Engineering an antibody Fv against a YciI family protein

The target was a YciI family protein from Cupriavidus: MLCIVFCCDREGSTELRKELQAVHRSYLSDWTDRICFSGPQQDQLGNAFVGSVFILNVVDYQQAVDFIQNEPYNAAGVFASVTIRRLSKGRFNPDLFDTVK

The starting Fv was: VH: QVHLQQSGAELLRPGTSVKMSCKASGYTFKLYTIGWTKQRPGHGLEWIGDILPLVDYINYNEKFKGKATLTADKSSSTAYMQFSSLTSEDSAIYYCARTLLTEDGFTGMDYWGQGTSVTVSS VL: DIILTQDELSNPVTSGESVSISCRSSKSFLHSNGNYFFNWFLQRPGQSPQLLIYLASNRASGVSDRFSGSGSGTDFTLEISRVKAEDVGVYYCQQKYDGVITFGGGTKLEIK

The predicted pose of the binder on its target:
């Protein structure tokens, strides 16, 4: 089952996000076989991080809930909002990922 | 400056339980995972599990699920491990250790406690 | 589960010589970020383990440059140059993958 977890940062969370970045990356490494894609969201100019996106391959919707409940940014109050949606398979072209500058 | 002080040696009877402690100082306790390792005499190191105090995120070695219970008290900067249903196979030295936090994640164990000796008499 | 296998050293080592300690995994544990979460420890007699190498090749703080780690895939090596008496002990490899940690069985280093 694919789930997107779409997270938007609380205003003023920049320093907390920086403090927790390594802890967050460590949490994600425990999910290595279940994260299809993840990345920080940026503002339009790419100057600041404003959220996080995760696309998970999980056994059920509850596993996506469990993922974000234990996720360090979320647990520390970095995110103002979290949205979880189930996805079906669509287009996926991994060769394009490597061309991102 | 980073220091992990473990609780003293335990002599216990089979079928009882034990709770040992690991008091941390010299760093921000809640941000670093604490791991627990077993070493029986003449044996190697065996990972039991770890806990991230920030969110009480725990990973267990499957072998120790239901046997070990990991907890942390952020207010006292102390991690705990409880073992239940003790047998002679539980006689060992138990180490706590802080994991090394890199920009790629937690790896290794850069500071170790002195160990807690547990003896289960038959 | 990932099994780490360490070979025994066949003979005590002469002080001042170099030694290689190997560790092999039952399968690859390469993370999507390109890292092996692979570490080396030394446990000296009567002491707690000491981290030597993390992420396969990085020396921990305060560790002598006589120690170097290398490897990829399933084969990893710790090199110790100019072996000293203080290097006596048991060397353990360790890996972490998907939240699970395993250790190798250890390699004892003795000096004659």

The site comprised a helical stretch of the target from Glu19 to Asp30, the following loop with Thr32 and Asp33, and a second patch from Asn70 to Ala76. Antibody residues are marked VH or VL and numbered sequentially along each chain; unmarked residues belong to the target. All structures and outcomes were computed, and none was measured in a laboratory. Each candidate was compared with the parent sequence, the best design up to that point.

The first candidate combined VH Y57F and VH T102I, and its predicted affinity fell sharply. VH Tyr57, in CDR-H2, had packed against Tyr27, Asp30 and Asn70 and hydrogen-bonded to Asp30, while VH Thr102 only grazed Ala22. The new complex could not be modelled reliably. Loss of the tyrosine hydroxyl was a plausible cause, but the two substitutions could not be separated.

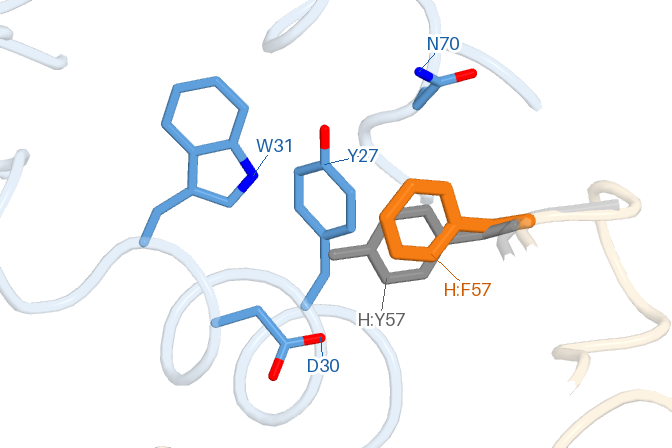
VH Y57F near Tyr27, Asp30 and Asn70, with the old side chain gray, the new one orange and target residues blue. Here and below, any dashes link polar atoms that lie close in one sampled model; the text follows the consensus of the predictions, so the two can differ.

VH F106R, in CDR-H3, seemed to hurt predicted binding severely. The phenylalanine had rested on Val23 and Ser26, with a backbone hydrogen bond to the latter. Arginine yielded no dependable structure, perhaps because a flexible, charged side chain suited this partly nonpolar surface poorly.

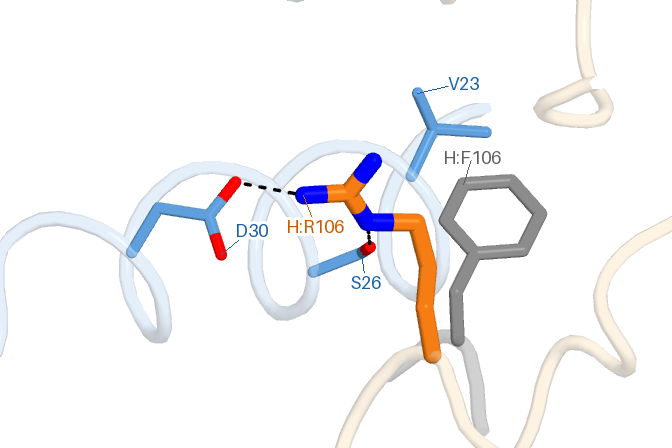
VH F106R near Val23, Ser26 and Asp30.

With VH L31A applied, binding was expected to weaken. This CDR-H1 leucine had packed against Glu19 at one end of the site. The candidate's placement was uncertain, but alanine was probably too short to keep that contact.

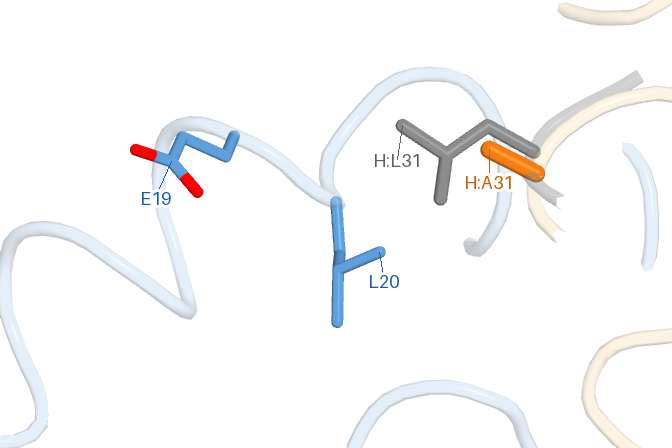
VH L31A near Glu19 and Leu20.

Pairing VH E103D with VL F37Y improved predicted affinity, and the candidate became the parent sequence. VH Asp103 kept the backbone hydrogen bond to Arg25, and VL Tyr37 lay against Ser29 as phenylalanine had. VL His31 exchanged its hydrogen bond to Thr32 for packing, and VH Leu52 left Val23. These shifts neither explained the gain nor assigned it to one substitution.

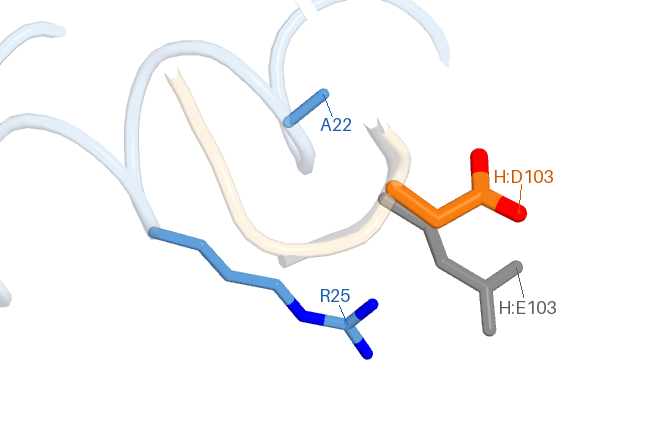
VH E103D near Ala22 and Arg25.

VL I101Y, in CDR-L3, appeared to impair binding in the prediction. Neither side chain touched the target consistently. VL His31 regained its hydrogen bond to Thr32, but VL Tyr37 lost Ser29, suggesting that the bulkier ring acted indirectly on neighboring loops.

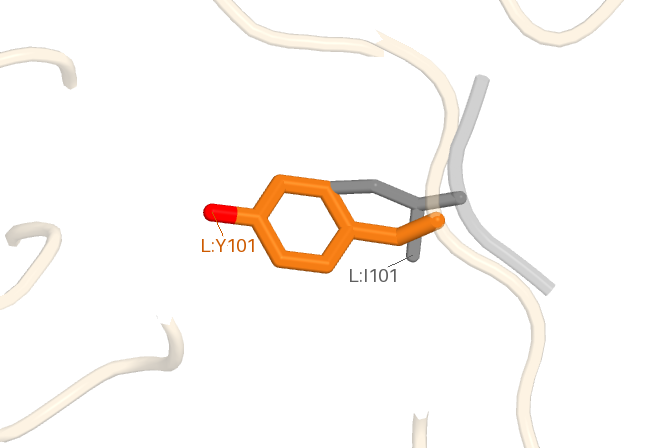
VL I101Y, with no target residue near enough to be drawn.

With VL D98E, modelled binding was reduced. VL Asp98, in CDR-L3, lay close to the similarly charged Asp33, and glutamate preserved that unfavorable pairing. VH Tyr57 stopped packing on Asp30, and new contacts elsewhere with Leu20, Val23 and Thr32 evidently did not compensate.

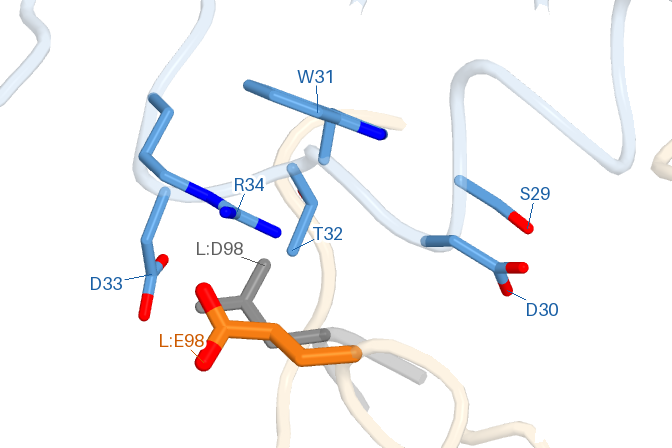
VL D98E near Thr32, Asp33 and Arg34.

For VL D98Q, predicted affinity was lower than that of the parent sequence. Glutamine replaced the charge repulsion with packing and a hydrogen bond to Asp33. VH Leu52 regained Val23, but VH Tyr57 lost its packing on Asp30 and VL Tyr37 its packing on Ser29. Neutralizing this position was apparently not sufficient.

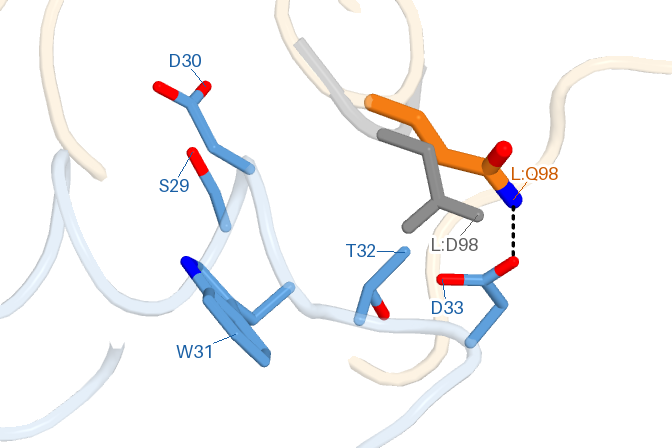
VL D98Q near Asp30, Thr32 and Asp33.

VH V55N, in CDR-H2, seemed to help predicted binding and was carried forward. Valine had only packed against Ala75. Asparagine kept that contact and added a hydrogen bond to the backbone of Asn70, so its amide probably anchored the loop more firmly on the second patch. VL Ser32 also gained a hydrogen bond to Thr32.

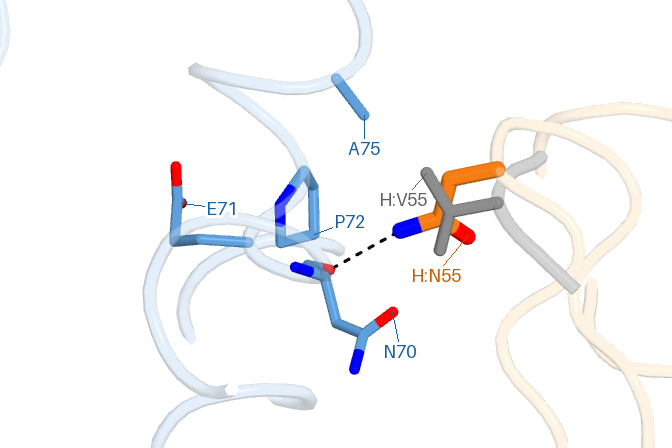
VH V55N near Asn70, Pro72 and Ala75.

With VL Y97V applied, computed binding was greatly reduced. The CDR-L3 tyrosine had packed on Thr32, whereas valine made no lasting contact. VH Tyr57 and VH Asn59 both lost their hydrogen bonds to Asp30, and VH Asn55 left Ala75. Such distant losses suggested that the ring helped to position the whole Fv.

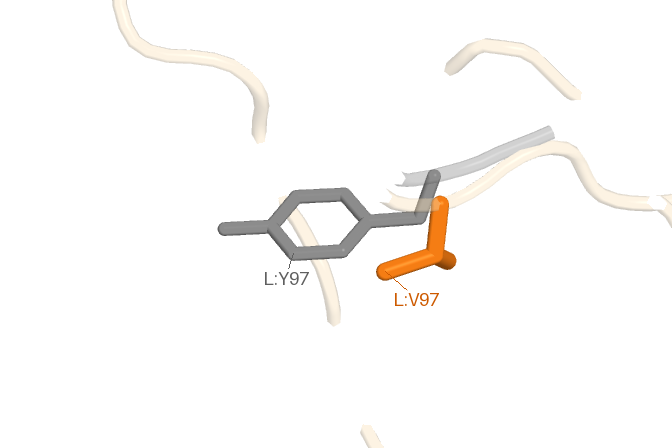
VL Y97V, with the old binder laid onto the new pose and no target residue near enough to be drawn.

Predicted affinity declined with VL K96Y. The CDR-L3 lysine had formed a salt bridge with Asp30. Tyrosine hydrogen-bonded to Asp30 and to the backbone of Ser29 and Asp30, and it packed on Ser29, which VL Tyr37 no longer did. These neutral contacts apparently could not replace the charge pair.

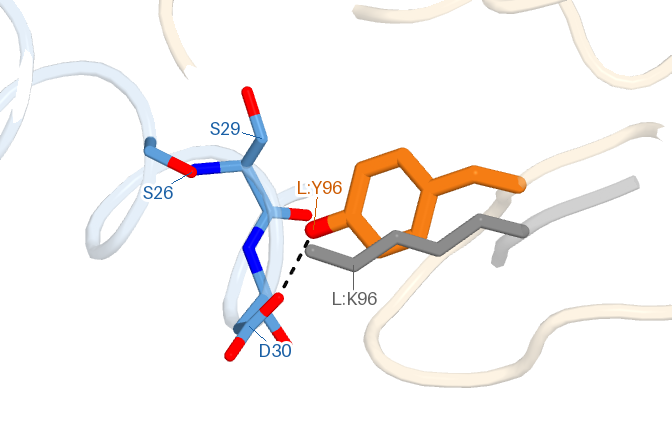
VL K96Y near Ser26, Ser29 and Asp30.

VL D98L appeared to benefit modelled binding and joined the parent sequence. Aspartate had formed a salt bridge with Arg34 while lying near the negative Asp33. Leucine gave up both interactions and packed on Thr32 and Asp33. VL Gly99 gained a backbone hydrogen bond to Asp30, although VL Ser32 lost one to Thr32 and VL Tyr37 left Ser29. Since glutamine had also removed the charge, albeit in an earlier parent, nonpolar packing was the likelier advantage.

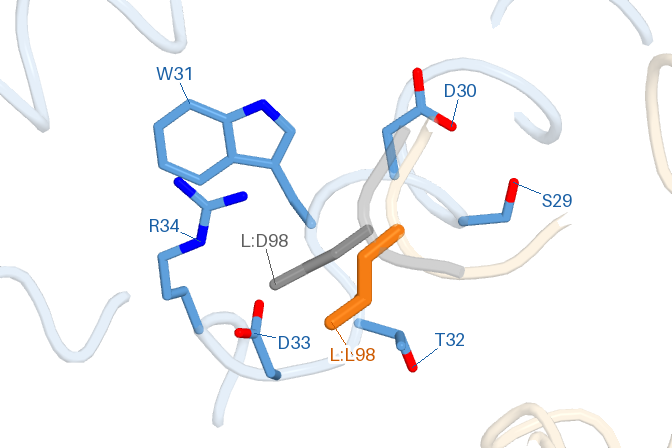
VL D98L near Thr32, Asp33 and Arg34.

With VH F106M, binding was predicted to weaken. Methionine still covered Val23 and Ser26 but lacked the backbone hydrogen bond to Ser26. VH Leu52 replaced VH Leu101 on Val23, and VL Leu98 lost Thr32. Taken with the arginine result, this suggested that a rigid ring held CDR-H3 against the helix better than a flexible chain did.

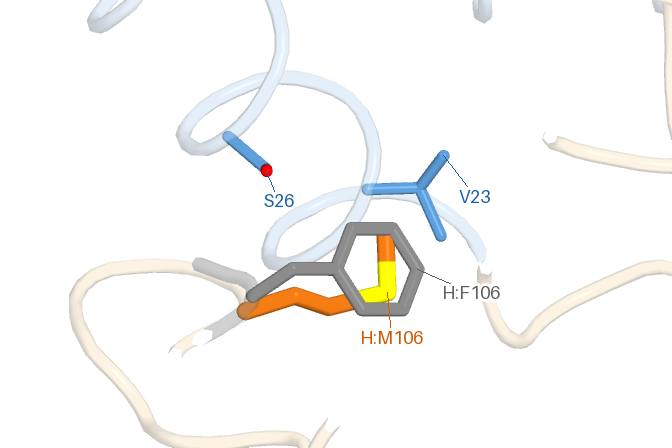
VH F106M near Val23 and Ser26.

The combination of VH D56G and VH F106M also lowered predicted affinity. Neither aspartate nor glycine at VH position 56 contacted the target steadily. Methionine again lacked the hydrogen bond to Ser26, the same two leucines traded places on Val23, and VH Tyr57 lost its hydrogen bond to Asp30. Glycine offered no rescue, though its own effect was not isolated.

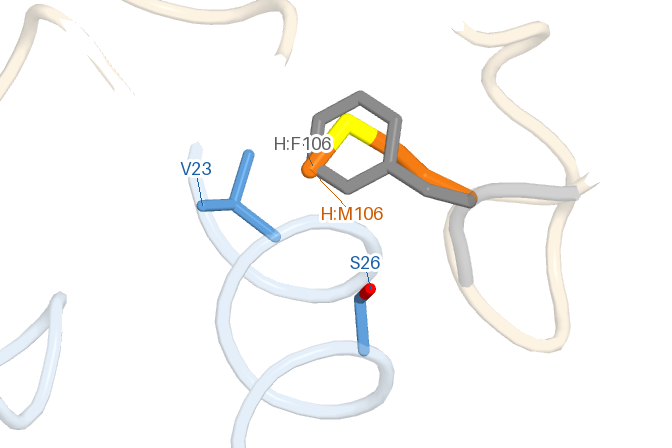
VH F106M near Val23 and Ser26, in the candidate also carrying VH D56G.

VH Y57W seemed to damage predicted binding badly. Tryptophan kept the tyrosine's packing on Tyr27 and Asn70 but made no hydrogen bond to Asp30, and VH Asn55 lost Ala75. Both replacements tried here were aromatic and lacked the hydroxyl, which pointed to that group's importance, although tryptophan's bulk may also have interfered.

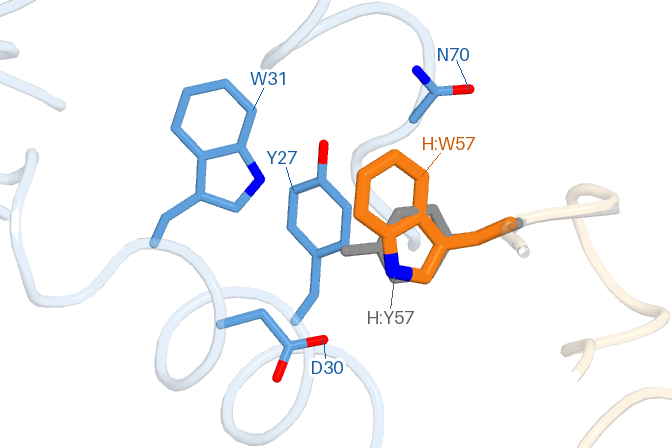
VH Y57W near Tyr27, Asp30 and Asn70.

With the reversion VH D103E, predicted binding was about the same, and the parent sequence was kept. Both acids made the backbone hydrogen bond to Arg25, so side-chain length seemed to matter little, although VL Ser32 lost a hydrogen bond to Thr32. This hinted that VL F37Y had supplied the earlier joint gain, but the surrounding sequence had since changed.

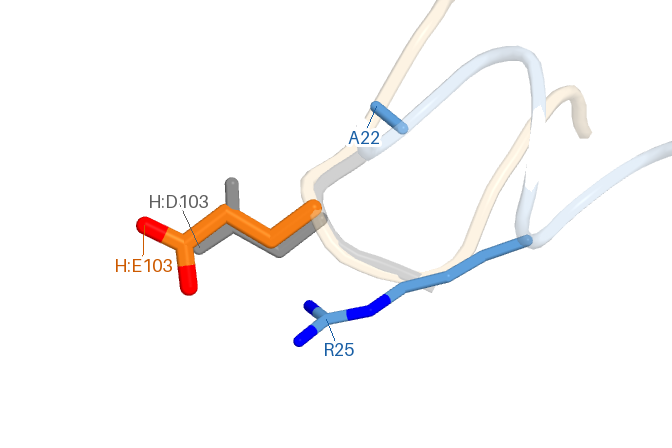
VH D103E near Ala22 and Arg25.

VL G99E diminished predicted affinity. Glutamate packed on Asp30 and formed a salt bridge with Arg34, and VL His31 gained hydrogen bonds to Ser29. However, the glycine's backbone hydrogen bond to Asp30 disappeared, as did the bonds from VH Tyr57 and VH Asn59 to Asp30 and from VH Asp103 to Arg25. A carboxylate beside Asp30 probably disrupted the network around it.

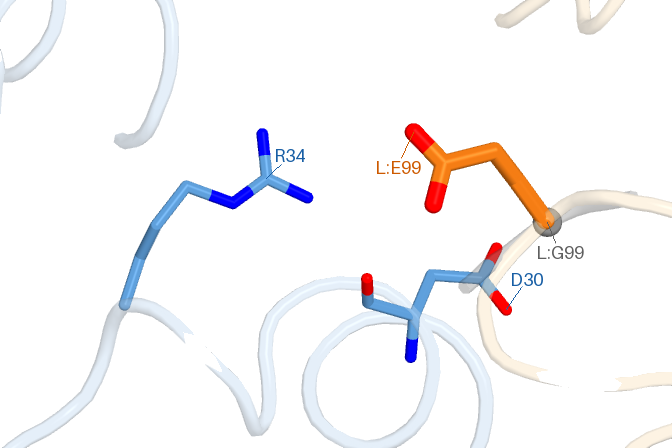
VL G99E near Asp30 and Arg34.

The best design overall carried VH V55N, VH E103D, VL F37Y and VL D98L. It was predicted to bind far better than the starting Fv, with moderate confidence in the modelled interface.

Its sequence was: VH: QVHLQQSGAELLRPGTSVKMSCKASGYTFKLYTIGWTKQRPGHGLEWIGDILPLNDYINYNEKFKGKATLTADKSSSTAYMQFSSLTSEDSAIYYCARTLLTDDGFTGMDYWGQGTSVTVSS VL: DIILTQDELSNPVTSGESVSISCRSSKSFLHSNGNYYFNWFLQRPGQSPQLLIYLASNRASGVSDRFSGSGSGTDFTLEISRVKAEDVGVYYCQQKYLGVITFGGGTKLEIK

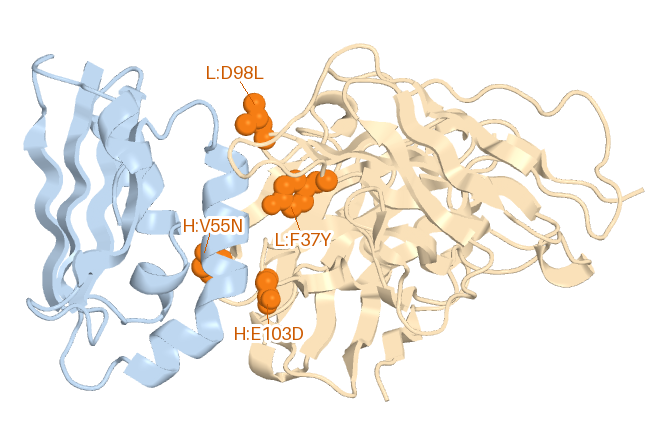
The final complex, with the target pale blue, the Fv pale orange and side chains that differ from the start as orange spheres.

The predictions favored a binder organized around Asp30, with a salt bridge from VL Lys96 and hydrogen bonds from VH Tyr57, VH Asn59 and the backbone of VL Gly99. Along the helix, they favored nonpolar packing: VH Leu31 on Glu19, VH Leu101 on Ala22 and Val23, and the ring of VH Phe106 on Val23 and Ser26. Either acid served at VH position 103. The second patch suited an amide at VH position 55, able to reach the Asn70 backbone. Beside Thr32 and Asp33, leucine was preferred at VL position 98, and tyrosine was worth keeping at VL position 97, although it made no steady contact in the final model.

The predictions disfavored acidic side chains close to Asp30 or Asp33, even when they could pair with Arg34. They also weighed against shrinking VH Leu31 or VL Tyr97, making VH position 106 flexible or charged, enlarging VL Ile101, and giving up the charge of VL Lys96 or the hydroxyl of VH Tyr57.